Engineer: What surface does the binder cover? The target is a helix-turn-helix conjugative transposon-like domain-containing protein from Paenibacillus, possibly just one domain of it, and the binder is a nanobody.

Target sequence: MEAEGTRNPEGISHQFVETVKKAQNGDKASMEDILSLFSVDIEYLSKFIMLPREEAIQTLKIELMNIVYQDL

Starting nanobody: EVQLVESGGRLVRTGGSLRLSCAASGFTVGNYLGGWFRQAPGKEREVVAAIGRYLGLTWHADFVKGRFTISRDNAKNTVYLQMNSLKPEDTAVYYCAAVEILGPTRERYYWGQGTQVTVSS

The predicted pose of the binder on its target:
Amino acid sequence: MEAEGTRNPEGISHQFVETVKKAQNGDKASMEDILSLFSVDIEYLSKFIMLPREEAIQTLKIELMNIVYQDL
Amino acid sequence: EVQLVESGGRLVRTGGSLRLSCAASGFTVGNYLGGWFRQAPGKEREVVAAIGRYLGLTWHADFVKGRFTISRDNAKNTVYLQMNSLKPEDTAVYYCAAVEILGPTRERYYWGQGTQVTVSS
Repeated sequence: MEAEGTRNPEGISHQFVETVKKAQNGDKASMEDILSLFSVDIEYLSKFIMLPREEAIQTLKIELMNIVYQDL
Repeated sequence: EVQLVESGGRLVRTGGSLRLSCAASGFTVGNYLGGWFRQAPGKEREVVAAIGRYLGLTWHADFVKGRFTISRDNAKNTVYLQMNSLKPEDTAVYYCAAVEILGPTRERYYWGQGTQVTVSS
């Protein structure tokens, strides 16, 4: 059961929140799970960045990690 | 039933500030990639800024970097474009868009009707 109106009825779950908390505490596997979960977003946004594709993707991954560490 | 309605466009002086709003209905904005686009008379529509799902990963075009900021307020189901240090060349109709990812290679765009921003000398 997902009590959603306030969180995100499609994608944010208790498992996601726990994964974010683990990543914030330094768990690298949890951070990789978050990066994988948002791979679609990273791929889409990379098309707008005027850098080689691999560099654009890496830039967005770093930015996503920064967002996660800044206390969601 | 999905709708996006832009508002906030008006005449402002060079150097002024303006915030555009894109109110969504029929869906939750945080579940979709969002973006602001603009089109000046006689020019093609161009992307200004974009925002990712949930966590809000953002991108801004170089020609607005440092001046415009995209953001989202999930409680109001609204995406914003804060525009500072406006220039006459920012004069355009501004459109918001939401992008629904339907599969690995399929996307659907939803567009608002646009809001006119005019920057005077």

Analyst: It covers a mostly helical, hydrophobic patch around target F38, Y44, L45 and F48, which also holds the charged D41 and K47. The nanobody reaches it mainly through CDR2 and CDR3. All structures and outcomes here are computed predictions, not measurements. Numbering runs sequentially along each chain, without an antibody scheme.

Engineer: Is binding to the target worse or better with W59L?

Analyst: Better, by prediction, so this becomes the best design so far. In CDR2, leucine keeps tryptophan's contacts with target F48 and I49 and adds L45. Binder L33 also reaches L45, though binder R53 loses its backbone hydrogen bond to target D41. The smaller side chain may fit this patch more easily.

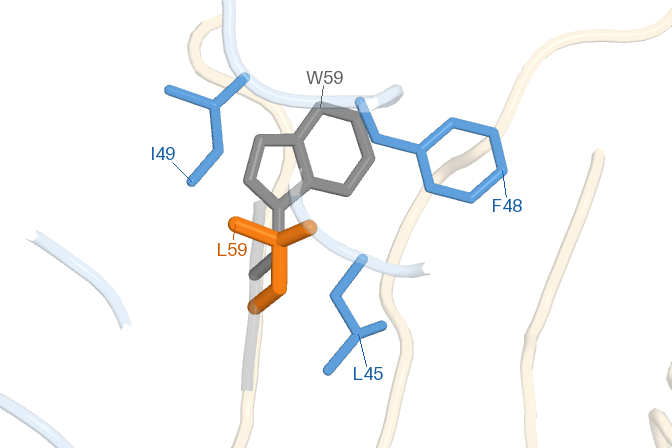
W59L, with the old side chain gray, the new one orange, and target L45, F48 and I49 blue. Here and below, any dashes link polar atoms that lie close in one sampled model; the text counts only contacts that most of the models share.

Engineer: Do Y54F and V99I reduce the binder's affinity?

Analyst: No, predicted affinity increases, and both carry forward. CDR2 position 54 keeps target F38 while losing I12 and F16, and CDR3 position 99 stays against target Y44. Binder R53 regains its backbone hydrogen bond, which may help, but neither mutation can be credited alone.

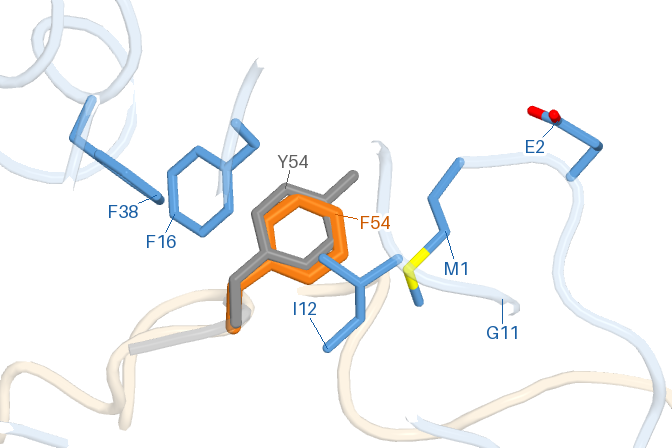
Y54F beside target I12, F16 and F38.

Engineer: So if I introduce V29I, L33P, L59W and T105D, does binding go down?

Analyst: Yes, predicted binding drops sharply, and no reliable pose emerges. Binder V29 and T105 have no stable contacts to lose, whereas L33 lies against target D41 and L45. Proline may distort CDR1, and tryptophan reverses an earlier gain, but their effects cannot be separated.

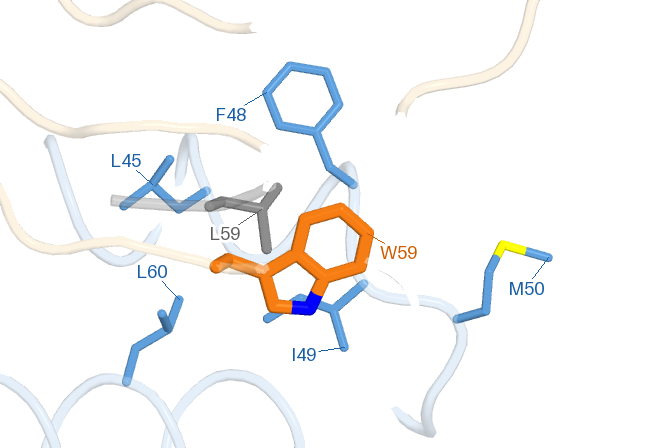
L59W near target L45, F48 and I49.

Engineer: Explain what I101V does to binding.

Analyst: It leaves modelled binding about unchanged, so the best design so far stands. The shorter CDR3 side chain keeps target V40 and gives up Y44, suggesting that its contact with that ring is dispensable.

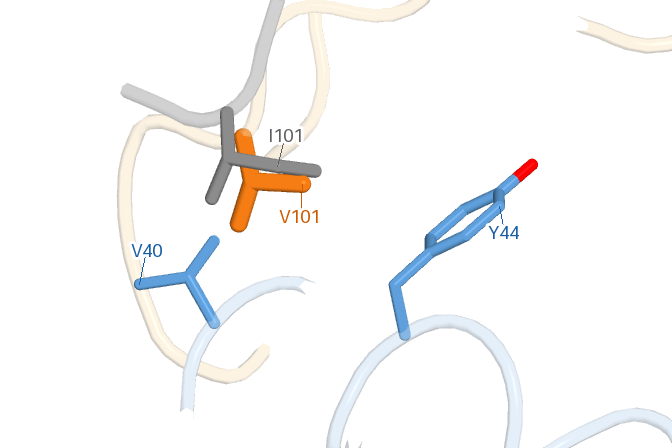
I101V beside target V40 and Y44.

Engineer: Can you tell me whether T105E improves or worsens binding?

Analyst: Neither; the prediction looks neutral, and the mutation is not kept. Threonine at this CDR3 position makes no lasting contact, while glutamate forms a salt bridge with target K47. The attraction may only repay the cost of pulling water away from the charges.

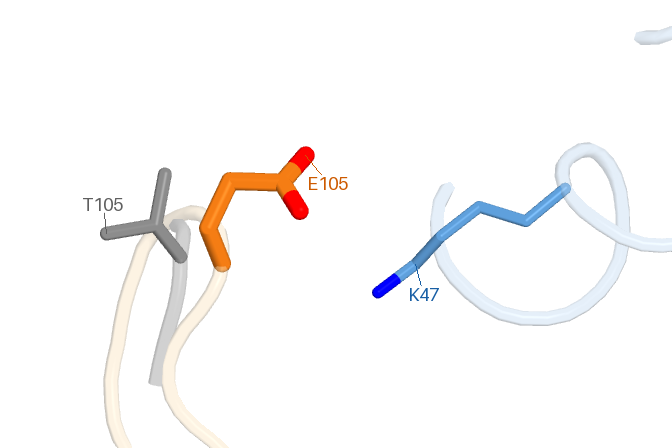
T105E beside target K47.

Engineer: Do L55F and L59W leave binding intact?

Analyst: No, they severely impair predicted binding, and the candidate cannot be placed with confidence. Before the change, binder L55 nestles among target F16, F38 and L64, while binder L59 meets F48 and I49. Larger rings may crowd these sites. The starting design has a pose with W59, so that residue alone seems an incomplete explanation.

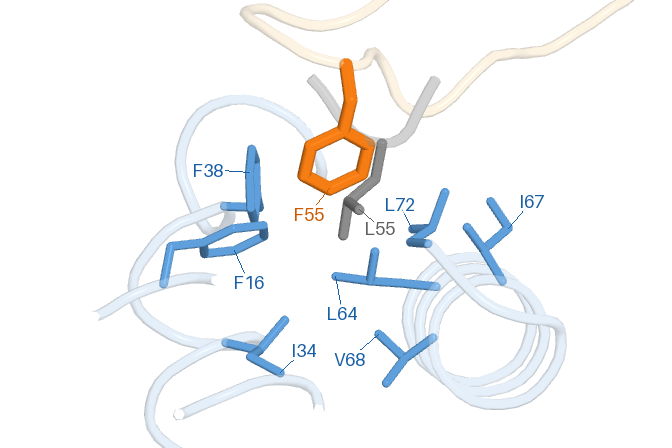
L55F among target F16, F38 and L64.

Engineer: Is binding worse or better with E107D and R108K?

Analyst: Far worse in the prediction. Binder E107 lies against target Y44 and forms a salt bridge with K47. Aspartate, one carbon shorter, stays on Y44 and hydrogen-bonds to it but loses the bridge. That loss is a plausible cause, although position 108, which has no consistent contact either way, could influence the shape of CDR3.

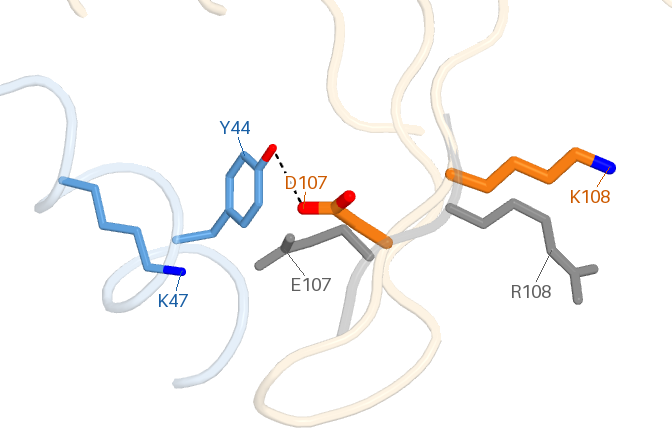
E107D and R108K with target Y44 and K47.

Engineer: Do R53I, F54W, L59F and I101L reduce affinity?

Analyst: Yes, computed affinity decreases, and the binder sits differently. Position 53 loses its salt bridge to target D41 and its hydrogen bond to the L37 backbone. Binder I53 and W54 now meet target V40, F59 trades target F48 for L45 and L60, and L101 moves to target K47. The new packing apparently fails to replace what is lost.

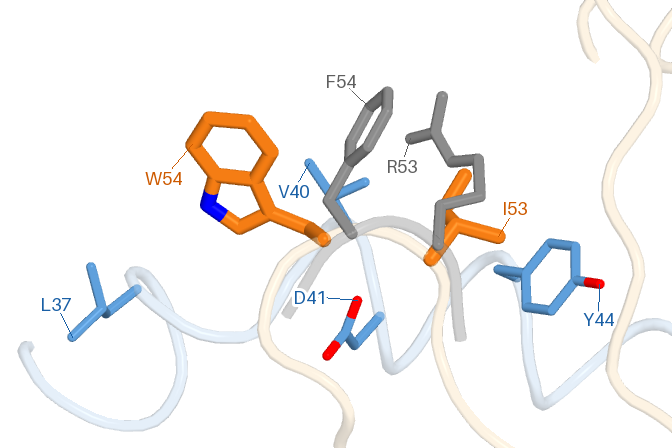
R53I and F54W near target L37, V40, D41 and Y44, with the old binder laid onto the new pose.

Engineer: If I introduce L33K, R53T, G56A and Y109L, does binding go down?

Analyst: Yes, it is predicted to fall steeply, with no dependable pose. Threonine cannot make binder R53's salt bridge, and leucine cannot make binder Y109's hydrogen bond to target Y44. Lysine puts charge where L33 meets target D41 and L45, and alanine adds bulk where G56 grazes target I67. Any of these could contribute.

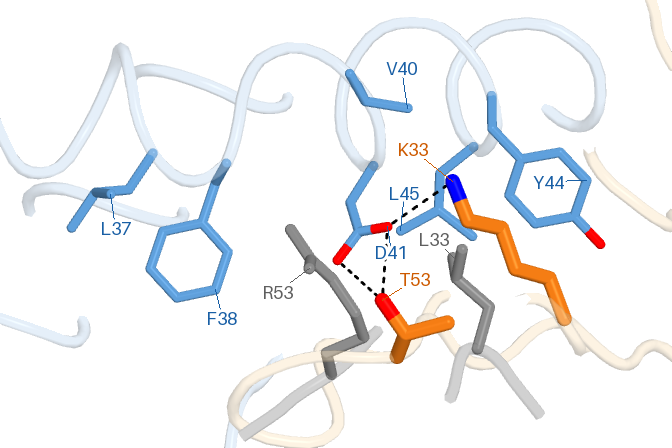
R53T and L33K near target L37, D41 and L45.

Engineer: What do T28S, G52S, E107R and Y109S do to binding?

Analyst: They greatly impair modelled binding and leave the pose uncertain. Binder T28 and G52 have little or no contact beforehand. Arginine at 107 would face target K47 with a like charge, and serine at 109 removes the ring resting on target Y44. Those are the likelier causes, though neither is isolated.

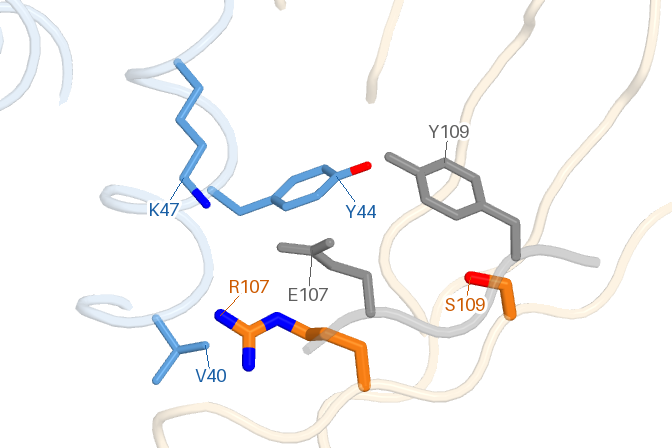
E107R and Y109S near target V40, Y44 and K47.

Engineer: Does N31S improve or worsen binding?

Analyst: Neither; predicted binding is about the same. Neither asparagine nor serine at this CDR1 position holds a contact with the target, which may explain the tolerance. The best design so far keeps N31.

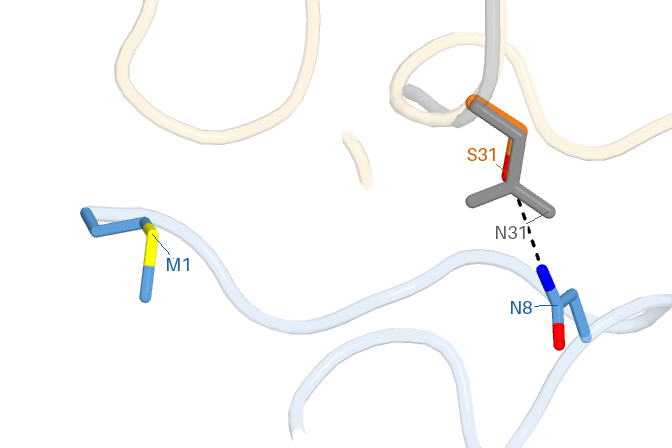
N31S with target M1 and N8.

Engineer: Do L33F, L55V, L59Y and I99E leave binding intact?

Analyst: No, expected binding is much weaker, and the pose shifts. Binder F33 gains target V40 and Y44 but loses L45, Y59 hydrogen-bonds to the target F48 backbone, and E99 adds polar bonds to target Y44 and K47. Meanwhile, V55 loses target F16 and L64, and binder R53 lets go of the L37 backbone. The added polar bonds seem not to compensate.

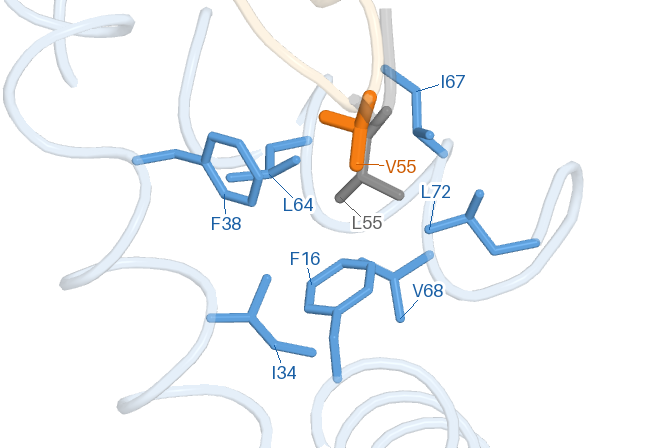
L55V among target F16, F38 and L64.

Engineer: Is binding worse or better with N31S, F54L, I101V and L102V?

Analyst: Better, as modelled, and all four join the best design so far. Binder L54 keeps target F38 and adds I12, S31 brushes target E10, V101 keeps only target V40, and position 102 still has no stable contact. N31S and I101V each look neutral alone, so leucine's fit at 54 is a reasonable guess, but L102V or the combination could matter.

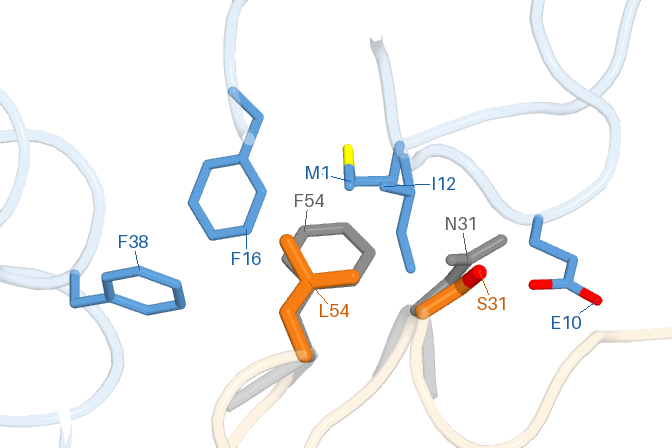
F54L and N31S near target E10, I12 and F38.

Engineer: Does R53K reduce affinity for the target?

Analyst: Yes, predicted affinity decreases greatly. Lysine keeps the salt bridge to target D41 and touches F38, but the hydrogen bonds to the target L37 backbone and from the binder's backbone to D41 both disappear. Charge alone seems insufficient: arginine's longer reach and branched tip probably help position CDR2.

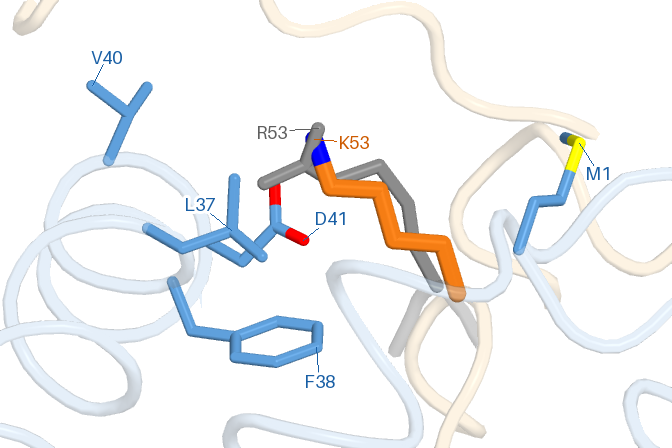
R53K beside target L37, F38 and D41.

Engineer: So with L33I, L54R, L59W and I99L, does binding go down?

Analyst: Yes, computed binding drops a long way, and no pose is trustworthy. Arginine brings charge to where binder L54 meets target I12 and F38, and tryptophan restores bulk beside target F48. The mutations at 33 and 99 reshape side chains that touch target Y44. The blame cannot be divided among them.

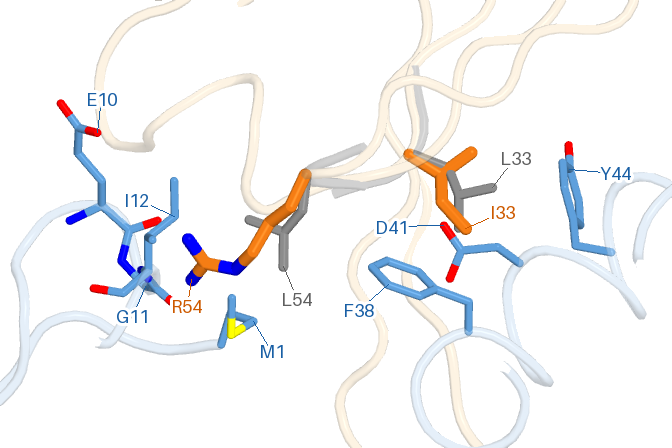
L33I and L54R near target I12, F38, D41 and Y44, with the candidate laid onto the earlier design's pose.

Engineer: Explain what L55F and G56F do to binding.

Analyst: They strongly impair predicted binding. Binder F55 keeps target F16 and F38 but loses L64, while F56, like glycine, only skims target I67. The pose shifts, costing binder L57 its contact with target L60 and binder Y109 its packing against Y44. Added bulk may push CDR2 out of place, and losing glycine may strain its turn.

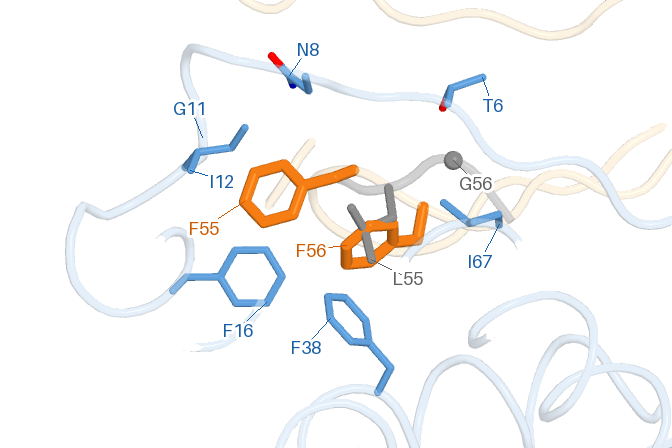
L55F and G56F near target F16, F38 and I67.

Engineer: Can you tell me whether L57W improves or worsens binding?

Analyst: It worsens modelled binding considerably. Like leucine, tryptophan touches target L45, L60 and I67, and it exchanges E63 for I42 and L64. But the binder moves: despite new contacts at its G34 and A50, its L33 loses target L45, R53 loses the L37 backbone, and L55 loses F16. The large ring appears to fit at its neighbours' expense.

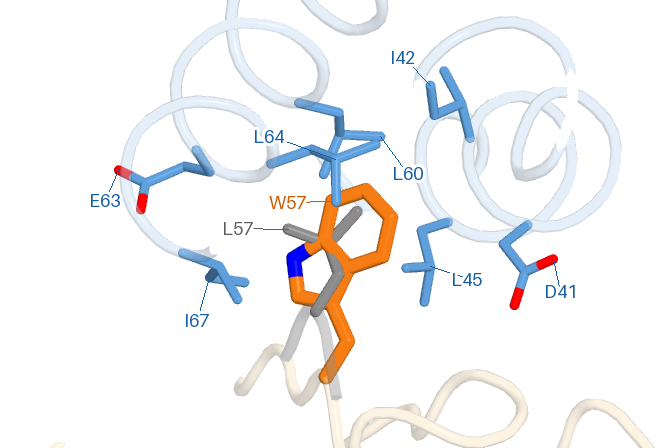
L57W among target I42, L45, L60, L64 and I67.

Engineer: Do L33H and L59Y leave binding intact?

Analyst: No, predicted binding is badly impaired, with no convincing pose. Both leucines touch target L45, with L33 also against D41 and Y44, and L59 against F48 and I49. More polar, rigid rings may suit this largely oily surface poorly, though neither mutation appears alone.

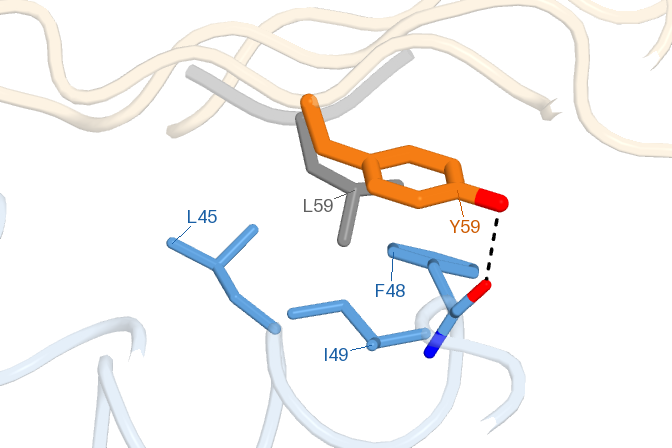
L59Y near target L45, F48 and I49.

Engineer: Which design is best overall?

Analyst: The candidate carrying N31S, Y54L, W59L, V99I, I101V and L102V relative to the start. Its predicted binding is far better than the starting design's, with moderate confidence in the interface.

Final nanobody: EVQLVESGGRLVRTGGSLRLSCAASGFTVGSYLGGWFRQAPGKEREVVAAIGRLLGLTLHADFVKGRFTISRDNAKNTVYLQMNSLKPEDTAVYYCAAIEVVGPTRERYYWGQGTQVTVSS

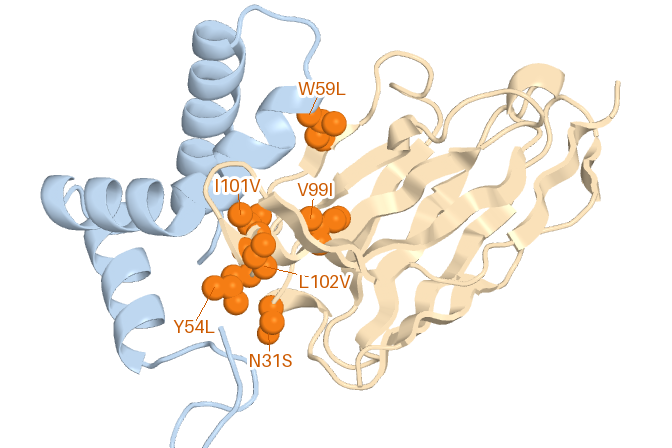
The whole final complex, with the target pale blue, the binder pale orange, and side chains that differ from the start as orange spheres.

Engineer: What does this target want from a binder?

Analyst: The predictions favor medium-sized aliphatic side chains on its hydrophobic surface. Leucine serves at binder 54 against target I12 and F38, at 55 against F16, F38 and L64, at 57 against L45, L60 and I67, and at 33 and 59 around L45.

They also favor precisely placed polar groups: arginine at binder 53 for target D41 and the L37 backbone, glutamate at 107 for K47, and tyrosine at 109 for Y44. Binder I99 and V101 add packing on target Y44 and V40, while binder 31, 101 and 105 tolerate the changes seen.

They argue against lysine at 53, tryptophan at 57 or 59 and, less certainly because those mutations come in groups, resizing 55, replacing L33 or Y109, or shortening or reversing the charge of 107. They favor preserving this arrangement over adding contacts that displace it.